The site on this Staphylococcus DUF1433 domain-containing protein posed a problem of mixed chemistry. Its strands and loops presented aromatic and aliphatic side chains alongside acids, a histidine and exposed backbone groups, so a binder had to cover nonpolar surface without leaving buried polar groups unpaired.

Target sequence: MHKHKKDKYIETQKARIDLYFKYNLKNYNSLQITNTYKTPMGGYFISGHINNDKRYYFDAHISSIESYQFNGNLGFNPKTLEKLFYHPDPAKQLKPNDIIKHEHLNKQDYEAEPPIIWGF

The starting design, a helical minibinder of 82 residues: EITFEYLLKQAKKKGIKLTQNQYFVLKIMYEFVKKLAGKISEKEVKERLRKFLEGFIKLKAPMFSEEDLKIVEKLLIEGFFQ

Structure prediction before any mutation:
């Protein structure tokens, strides 16, 4: 039961990260999640890369500020992934919440409650 | 209460245009400092912040530079204590 809730949460945040890359990157083809963990200071990291290429590394951060739903707080390899952004200025980037709203996507496909217990 | 939006306004006021990786680290570290500010001294916050940022760069080295660390530290300390 706890593994299912964690898996559902991670898959939902992966869908939000996928949406973010789809609307903000040139030449985005696929998303690979390589690590997930809860930080000591609260919040979650979801790490991975795109296009089956480990050089295009990213780390997504999710916290209570975004109601525990990924909304664009993402770091990346500046030598690779940064060059794929249509707009490298973070103020001009499209955020998952806005994309979901403007594209009339189903919120239930992109939101889930974070697990209370991350890993035993 | 010091908000993340206040820190962004202060950065703009100082002519600092944050890169996405600087914004990313600033937002994470804002949450760290917010929990500590008002509970321990500025000196202690600065010491813990520096240790955390140094460890963070070690783990995420391709993502962050020494310059990123300096900008983030400056904004946080000046925002919460000056």
């Amino acid at each position: 039961m706890h593994k299912h809730k964690k898996d559902k949460y991670i898959e939902t945040q992966k869908a939000r990260i996928d949406l973010y890359f789809k609307y903000n990157l040139k030449n985005y083809n696929s998303l690979q999640i390589t690590n997930t963990y809860k930080t000591p200071m609260g919040g979650y990291f979801i790490s991975g890369h795109i296009n089956n290429d480990k050089r295009y590394y990213f780390d997504a951060h999710i916290s209570s500020i975004e109601s525990y739903q990924f909304n664009g707080n993402l770091g990346f390899n500046p030598k690779t992934l940064e060059k794929l952004f249509y707009h490298p200025d973070p103020a001009k980037q499209l955020k998952p919440n806005d994309i979901i709203k403007h594209e009339h996507l189903n919120k239930q496909d992109y939101e889930a409650e974070p697990p209370i217990i991350w890993g035993f | 209460e010091i908000t993340f939006e206040y820190l962004l306004k202060q950065a703009k006021k100082k002519g600092i245009k944050l890169t996405q990786n600087q914004y990313f680290v600033l937002k994470i570290m804002y949450e760290f400092v917010k929990k500590l500010a008002g509970k321990i001294s500025e000196k202690e916050v600065k010491e813990r912040l520096r240790k955390f940022l140094e460890g963070f760069i070690k783990l995420k080295a391709p993502m962050f530079s020494e310059e990123d660390l300096k900008i983030v530290e400056k904004l946080l300390i000046e925002g919460f204590f000056q």

All structures were predicted, and every judgment of binding was computed from them rather than measured. Each variant was built on and compared with the best design up to that point, called the template. Swaps always name binder residues.

## Variant 1: Y30L and F32M

Under Y30L and F32M, the predicted interface became neither stronger nor weaker. Both positions lay in the binder's second helix. Y30 had rested against target I65, which leucine no longer touched steadily, while methionine at position 32 kept phenylalanine's contact with target M41. Binder K27 also lost target I65, and binder Y23 picked up target P90. These changes may have been minor or may have offset one another. The starting design remained the template.

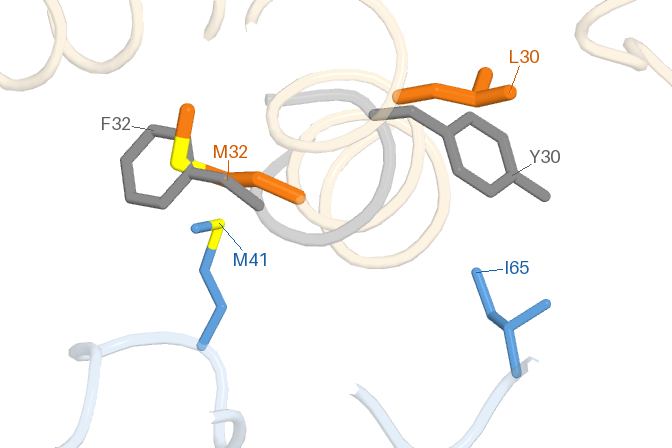
Y30L and F32M near target M41 and I65, with old side chains in gray, new ones in orange and target residues in blue. Each close-up shows one of several predicted models, with close polar atoms joined by dashes; the description keeps to bonds found in a majority of the models.

## Variant 2: V25L and A37V

The computed verdict on V25L with A37V was stabilizing for binding. Neither binder position 25, in the second helix, nor 37, in a loop, touched the target consistently before or after, so the contacts did not explain the gain. Larger nonpolar side chains may have improved the binder's own packing, but neither swap could be credited alone. Both were carried forward.

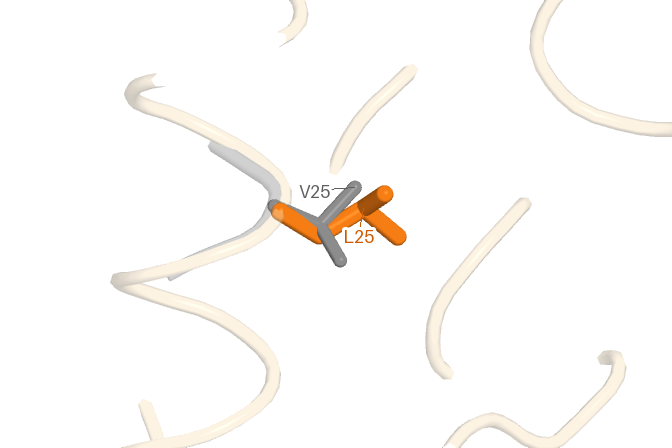
V25L, with no target residue near enough to be drawn.

## Variant 3: K27M

Predicted affinity after K27M stood above that of the template. In the second helix, lysine had lain against target I65 and N73 and formed a salt bridge with target E66. Methionine gave up the charge pairing but still touched those residues and also reached target H61. An exposed salt bridge often earns little because both partners are well solvated anyway, so nonpolar packing was plausibly worth more here. K27M joined the template.

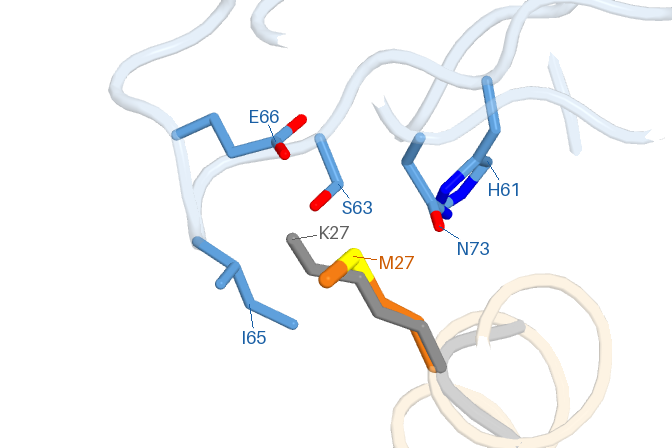
K27M among target H61, S63, I65, E66 and N73.

## Variant 4: M27K and P62I

With M27K and P62I, the modelled interface stayed about as strong as before. Lysine recovered its salt bridge to target E66 and lost target H61. In a binder loop, P62 had only grazed target Y57 and P78, whereas isoleucine settled against target Y57 and N77.

Elsewhere, binder K35 and K60 gained hydrogen bonds, while binder K17 lost its salt bridge to target D89 and binder Y30 and E31 lost some packing. Since methionine alone had outperformed lysine, P62I may have offset the reversal, though it was never tried separately. Neither swap was kept.

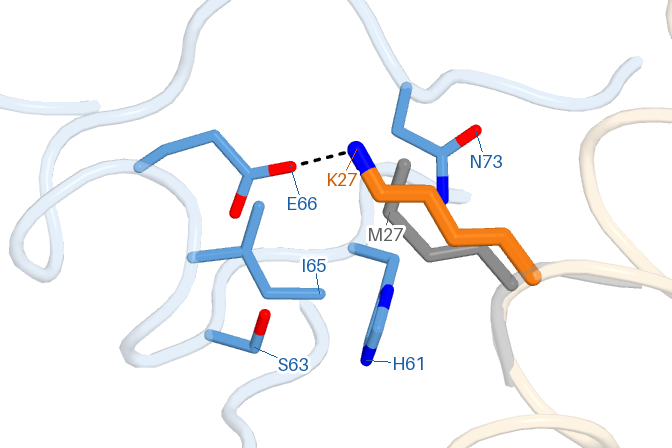
M27K beside target H61, S63, I65, E66 and N73.

## Variant 5: E31Y

E31Y was predicted to be strongly destabilizing for binding. The glutamate, in the second helix, had hydrogen-bonded to target S63 and touched target M41 and I65. Tyrosine leaned on target S63 and I65 and hydrogen-bonded instead to target S64 and the I65 backbone, while binder M27 lost target H61. The new bonds did not compensate, which suggested that this polar patch suited a carboxylate better than a bulky neutral ring. The template kept E31.

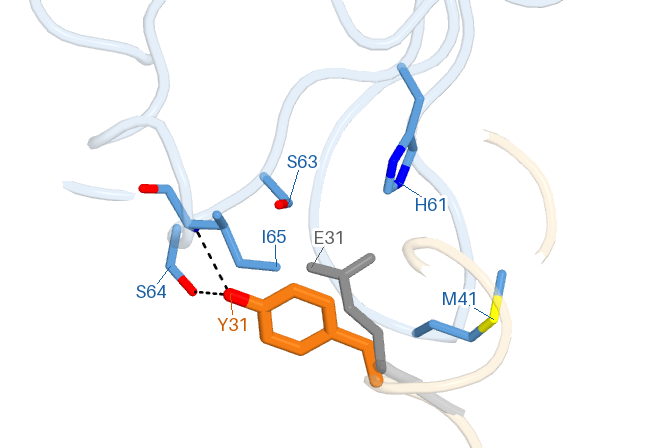
E31Y with target M41, H61, S63, S64 and I65.

## Variant 6: Q20G and M63A

Expected affinity after Q20G and M63A fell far below the template's. Binder Q20, early in the second helix, had hydrogen-bonded to target Y20, Q93 and the L74 backbone while lying against target F76 and P90. Glycine, lacking a side chain, left only glancing contacts. Binder loop residue M63 had covered target Y57, D59, G75 and F76, a surface that alanine hardly reached.

A new contact between binder Y23 and target P90 did not make up the difference. Either truncation could have been costly, and glycine may also have loosened the helix. Both were dropped.

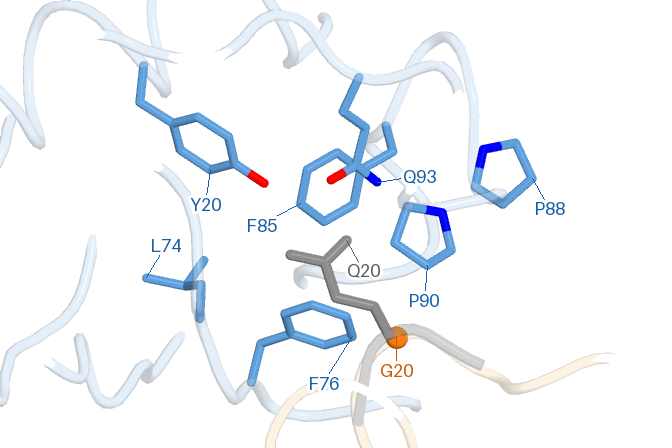
Q20G facing target Y20, L74, F76, P90 and Q93.

## Variant 7: N21Q

Under N21Q, the computed interface neither gained nor lost appreciable strength. At this second-helix position, glutamine did what asparagine had done, touching target F76 and hydrogen-bonding to its backbone. Neighboring binder Q20 lost its bond to the target L74 backbone, with no evident net cost. Either amide length seemed acceptable, and N21 stayed.

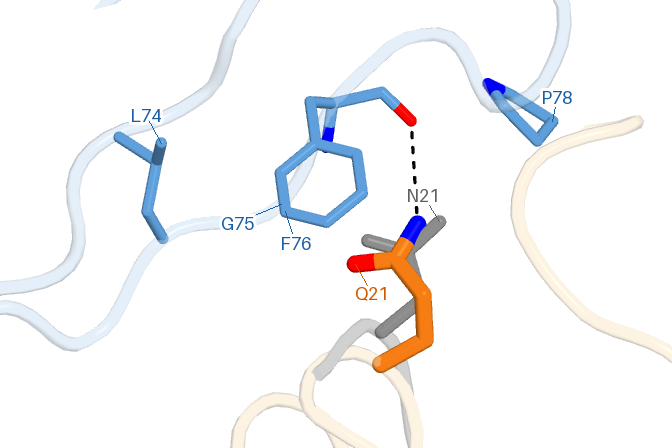
N21Q alongside target L74, G75, F76 and P78.

## Variant 8: P62K

The prediction for P62K was destabilizing for binding. Proline and lysine both only brushed target Y57 and P78, so the contacts offered no explanation. Proline may have helped hold the binder loop in shape, or a positive charge may have been unwelcome there. The level result with isoleucine, although part of a pair, suggested that proline was not the only workable choice. P62 was retained.

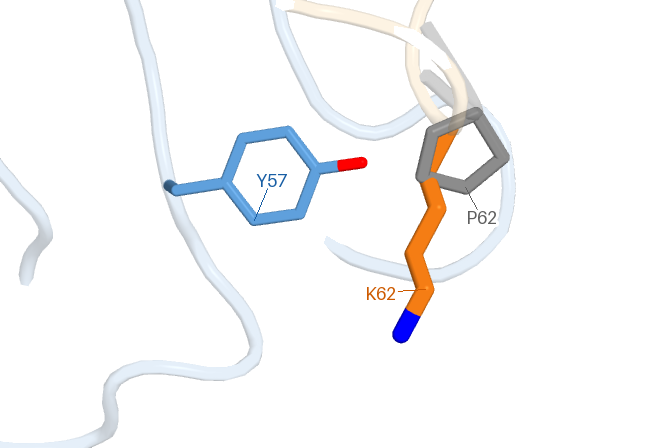
P62K near target Y57.

## Variant 9: Y23N and F24L

Modelled affinity after Y23N and F24L stood below that of the template. Both lay in the second helix, where F24 had spread across target F45, D59, H61, N73, L74 and G75. Of these, leucine kept only H61, N73 and L74. Asparagine at position 23 scarcely reached target N73, on which tyrosine had rested. Binder Q20 gained a hydrogen bond to the target G72 backbone, but reduced coverage probably outweighed it. The blame could not be divided between the swaps, and neither was adopted.

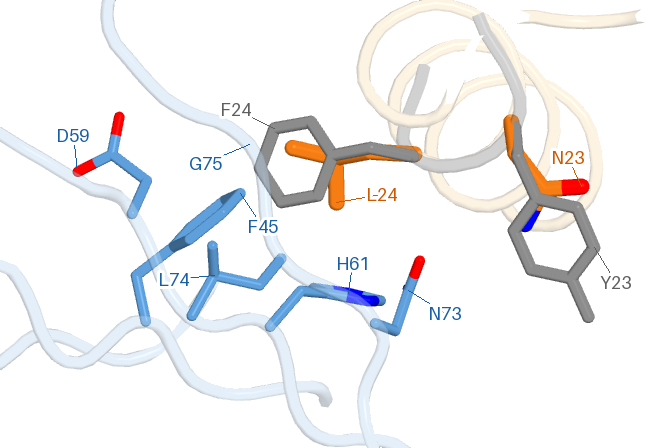
Y23N and F24L against target F45, D59, H61, N73, L74 and G75.

## Variant 10: F32Q

Under F32Q, the predicted interface became weaker. Glutamine still touched target M41, as phenylalanine had, but neighboring binder E31 lost its own contact with that residue. A polar amide is generally a poorer partner for methionine than an aromatic ring, so the surviving contact was probably worth less. That reading also fit the earlier level result for the pair containing nonpolar F32M. The template was unchanged.

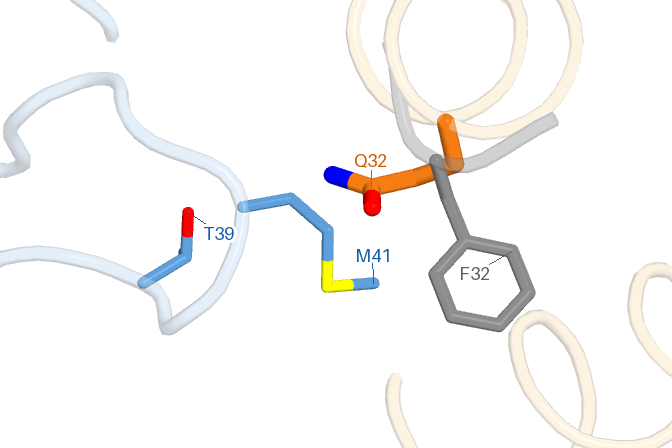
F32Q beside target T39 and M41.

## Variant 11: T19W

T19W was computed to be severely destabilizing for binding. Threonine, in the loop just before the second helix, had made only faint contact with target P90. Tryptophan lay against target D89, and binder Q20 lost its packing with target P90. The large ring may have crowded this edge of the interface or shielded the aspartate from water. T19 stayed in place.

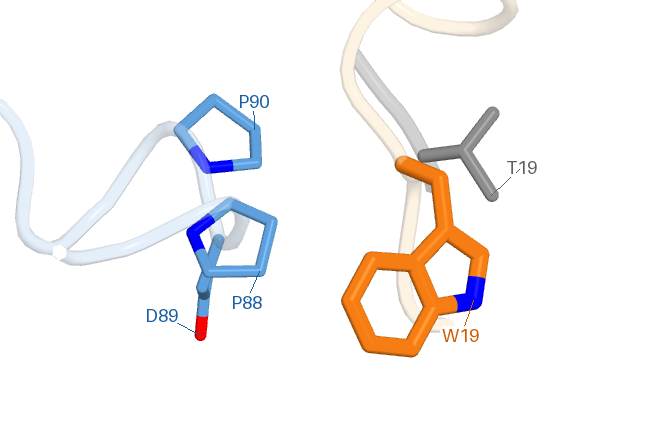
T19W next to target P88, D89 and P90.

## Variant 12: F32L and M63T

After F32L and M63T, predicted affinity was lower than the template's. Leucine preserved the contact with target M41. Threonine, however, only skimmed target Y57, G75, F76 and P78, where methionine had packed against target Y57, D59, G75 and F76. As with M63A, shortening this side chain accompanied a loss, which pointed to a need for reach. Neither shortening was isolated, so the missing ring at binder position 32 could also have mattered. Both swaps were set aside.

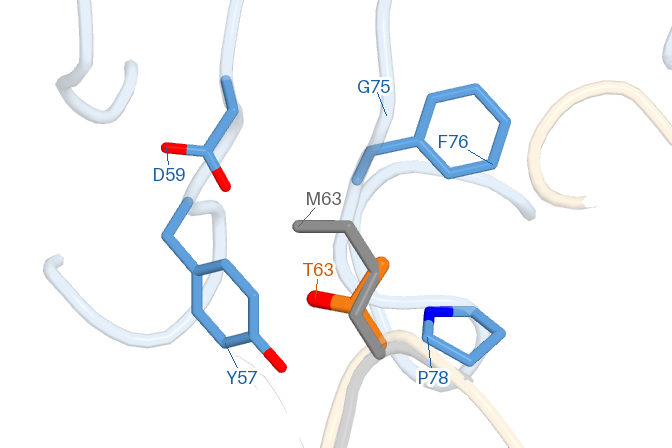
M63T with target Y57, D59, G75, F76 and P78.

## Variant 13: I28Y

Under I28Y, the modelled interface became stronger. Isoleucine, midway along the second helix, had contacted target F45 and H61. Tyrosine kept both and extended to target T39 and M41. The likely benefit was broader coverage by a ring suited to its aromatic and methionine neighbors, since no hydrogen bond to the target appeared for the hydroxyl. I28Y was carried forward with V25L, K27M and A37V.

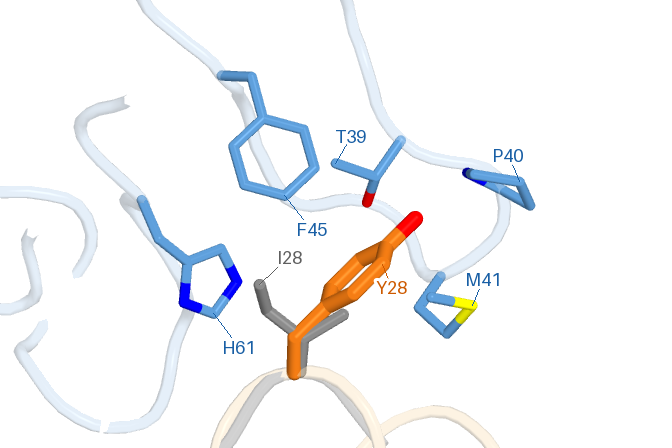
I28Y among target T39, P40, M41, F45 and H61.

## Variant 14: M27K and E54S

The computed verdict on M27K with E54S was destabilizing for binding. Lysine again exchanged contact with target H61 for a salt bridge to target E66. Binder E31, which in this template hydrogen-bonded to target H61, lost that bond, while binder M63 gained contact with target D59. Position 54, in the binder's third helix, made no lasting target contact in either form. The loss fit the earlier preference for methionine, though an indirect effect of E54S remained possible. Neither swap was kept.

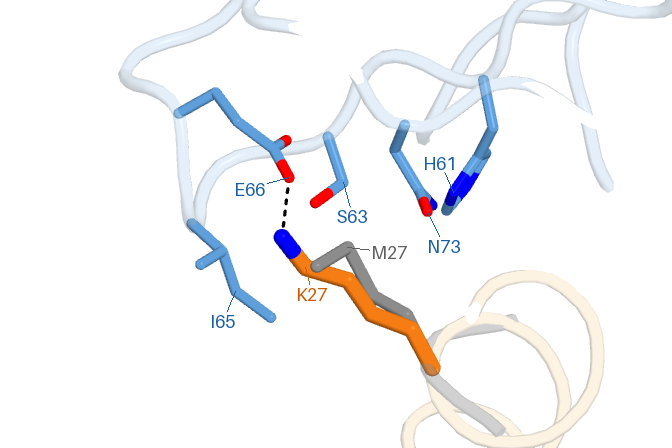
M27K near target H61, S63, I65, E66 and N73.

## Variant 15: F24I and E31R

Expected affinity after F24I and E31R stood far below that of the template. Binder F24 had covered the patch around target F45, H61 and L74, and binder E31 had touched target M41 and hydrogen-bonded to target H61. The variant could not be placed reliably on the target, so its new contacts were unknown and this result alone did not single out either swap. The template stood.

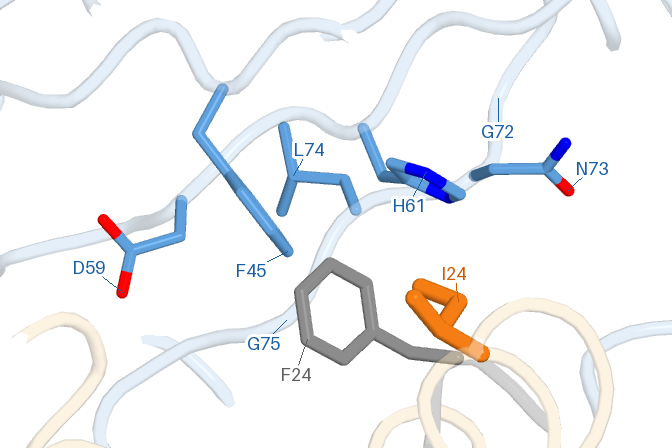
F24I drawn with target F45, D59, H61, N73, L74 and G75.

## Variant 16: F24I

With F24I alone, the predicted interface weakened. Isoleucine retained target F45, H61, N73, L74 and G75 but lost target D59. Binder E31 gained a hydrogen bond to target S63 and binder M63 reached target D59, without recovering the loss. Together with the pair containing F24L, this suggested that a flat ring fitted the surface better than a smaller branched chain. F24 was retained.

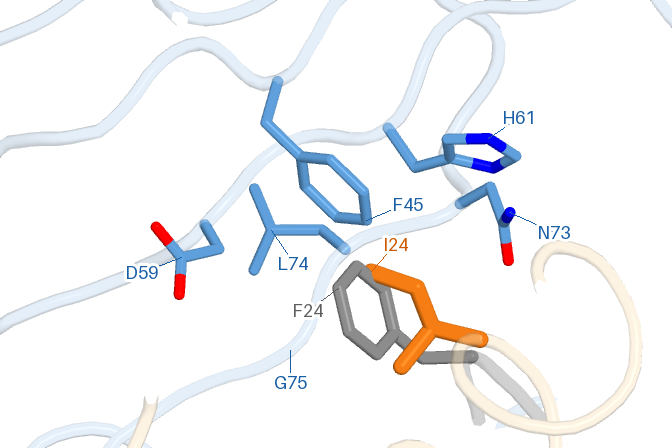
F24I against target F45, D59, H61, N73, L74 and G75.

## Variant 17: E31R

E31R alone was predicted to be strongly destabilizing for binding. Arginine lost glutamate's hydrogen bond to target H61, bonding instead to the target M41 backbone and lying against target S63 and I65. Binder M27, Y30 and K35 lost their contacts with target H61, I65 and M41, respectively, although binder K60 and M63 gained others. As with tyrosine, a larger side chain without the acid appeared to disturb its neighbors' packing. The swap was discarded.

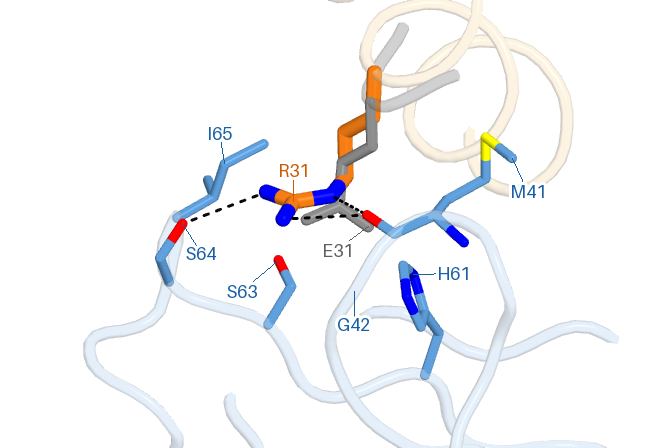
E31R among target M41, G42, H61, S63, S64 and I65.

## Variant 18: E31A

Computed affinity after E31A lay far below the template's. Alanine still touched target M41 but could not hydrogen-bond to target H61, and binder M27 again lost its contact with that histidine. Because a small replacement also fared badly, crowding alone could not account for the results at this position. The carboxylate itself was probably what mattered, and E31 stayed.

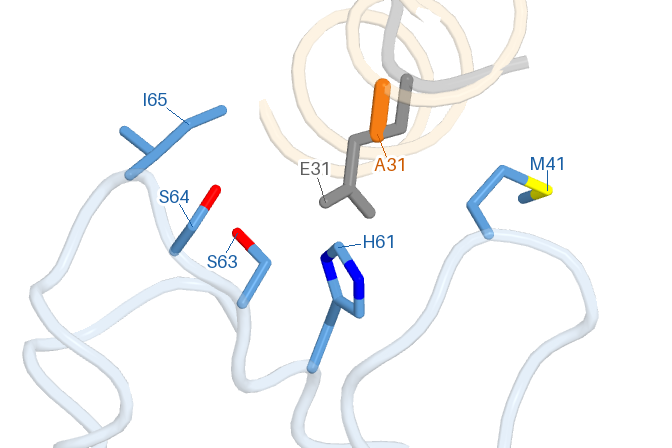
E31A beside target M41, H61, S63, S64 and I65.

## The final design

The best design was variant 13, which carried V25L, K27M, I28Y and A37V. Its predicted binding was far better than that of the starting design, and its interface was modelled with confidence.

Final sequence: EITFEYLLKQAKKKGIKLTQNQYFLLMYMYEFVKKLVGKISEKEVKERLRKFLEGFIKLKAPMFSEEDLKIVEKLLIEGFFQ

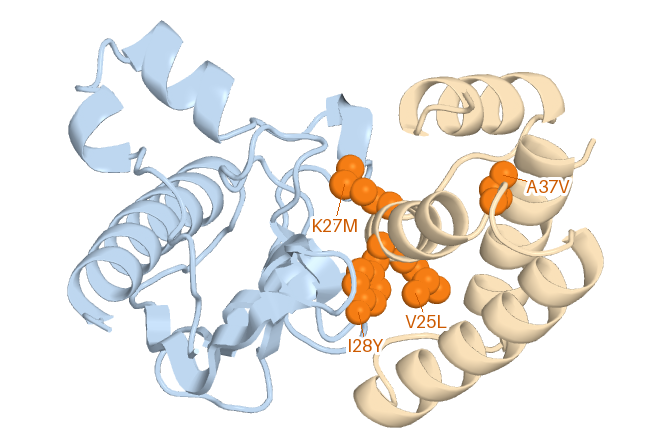
The whole final complex, with the target in pale blue, the binder in pale orange and side chains that differ from the start as orange spheres.

## What the predictions favored

The predictions favored an interface carried by the binder's second helix. Single swaps supported phenylalanine at 24 over target F45, H61 and N73 to G75, methionine at 27 against target H61 and I65, and tyrosine at 28 reaching target T39 and M41. Glutamate at 31, hydrogen-bonded to target H61 or S63, was the clearest requirement, since every replacement tried brought a large predicted loss. Position 32 appeared to need a nonpolar side chain against target M41, and position 21 accepted either amide for bonding to the target F76 backbone.

Paired swaps gave less certain support to glutamine at binder position 20, bonded to target Y20 and Q93, and to a long nonpolar side chain at 63, over target Y57 and F76. Binder L25 and V37 were favored together despite making no steady target contact.

The predictions argued against tryptophan at binder position 19, branched aliphatic residues at 24, glutamine at 32, and lysine at 27 or 62. Added bulk paid off at 28, where existing contacts survived, whereas new hydrogen bonds at 31 did not compensate for losing the glutamate.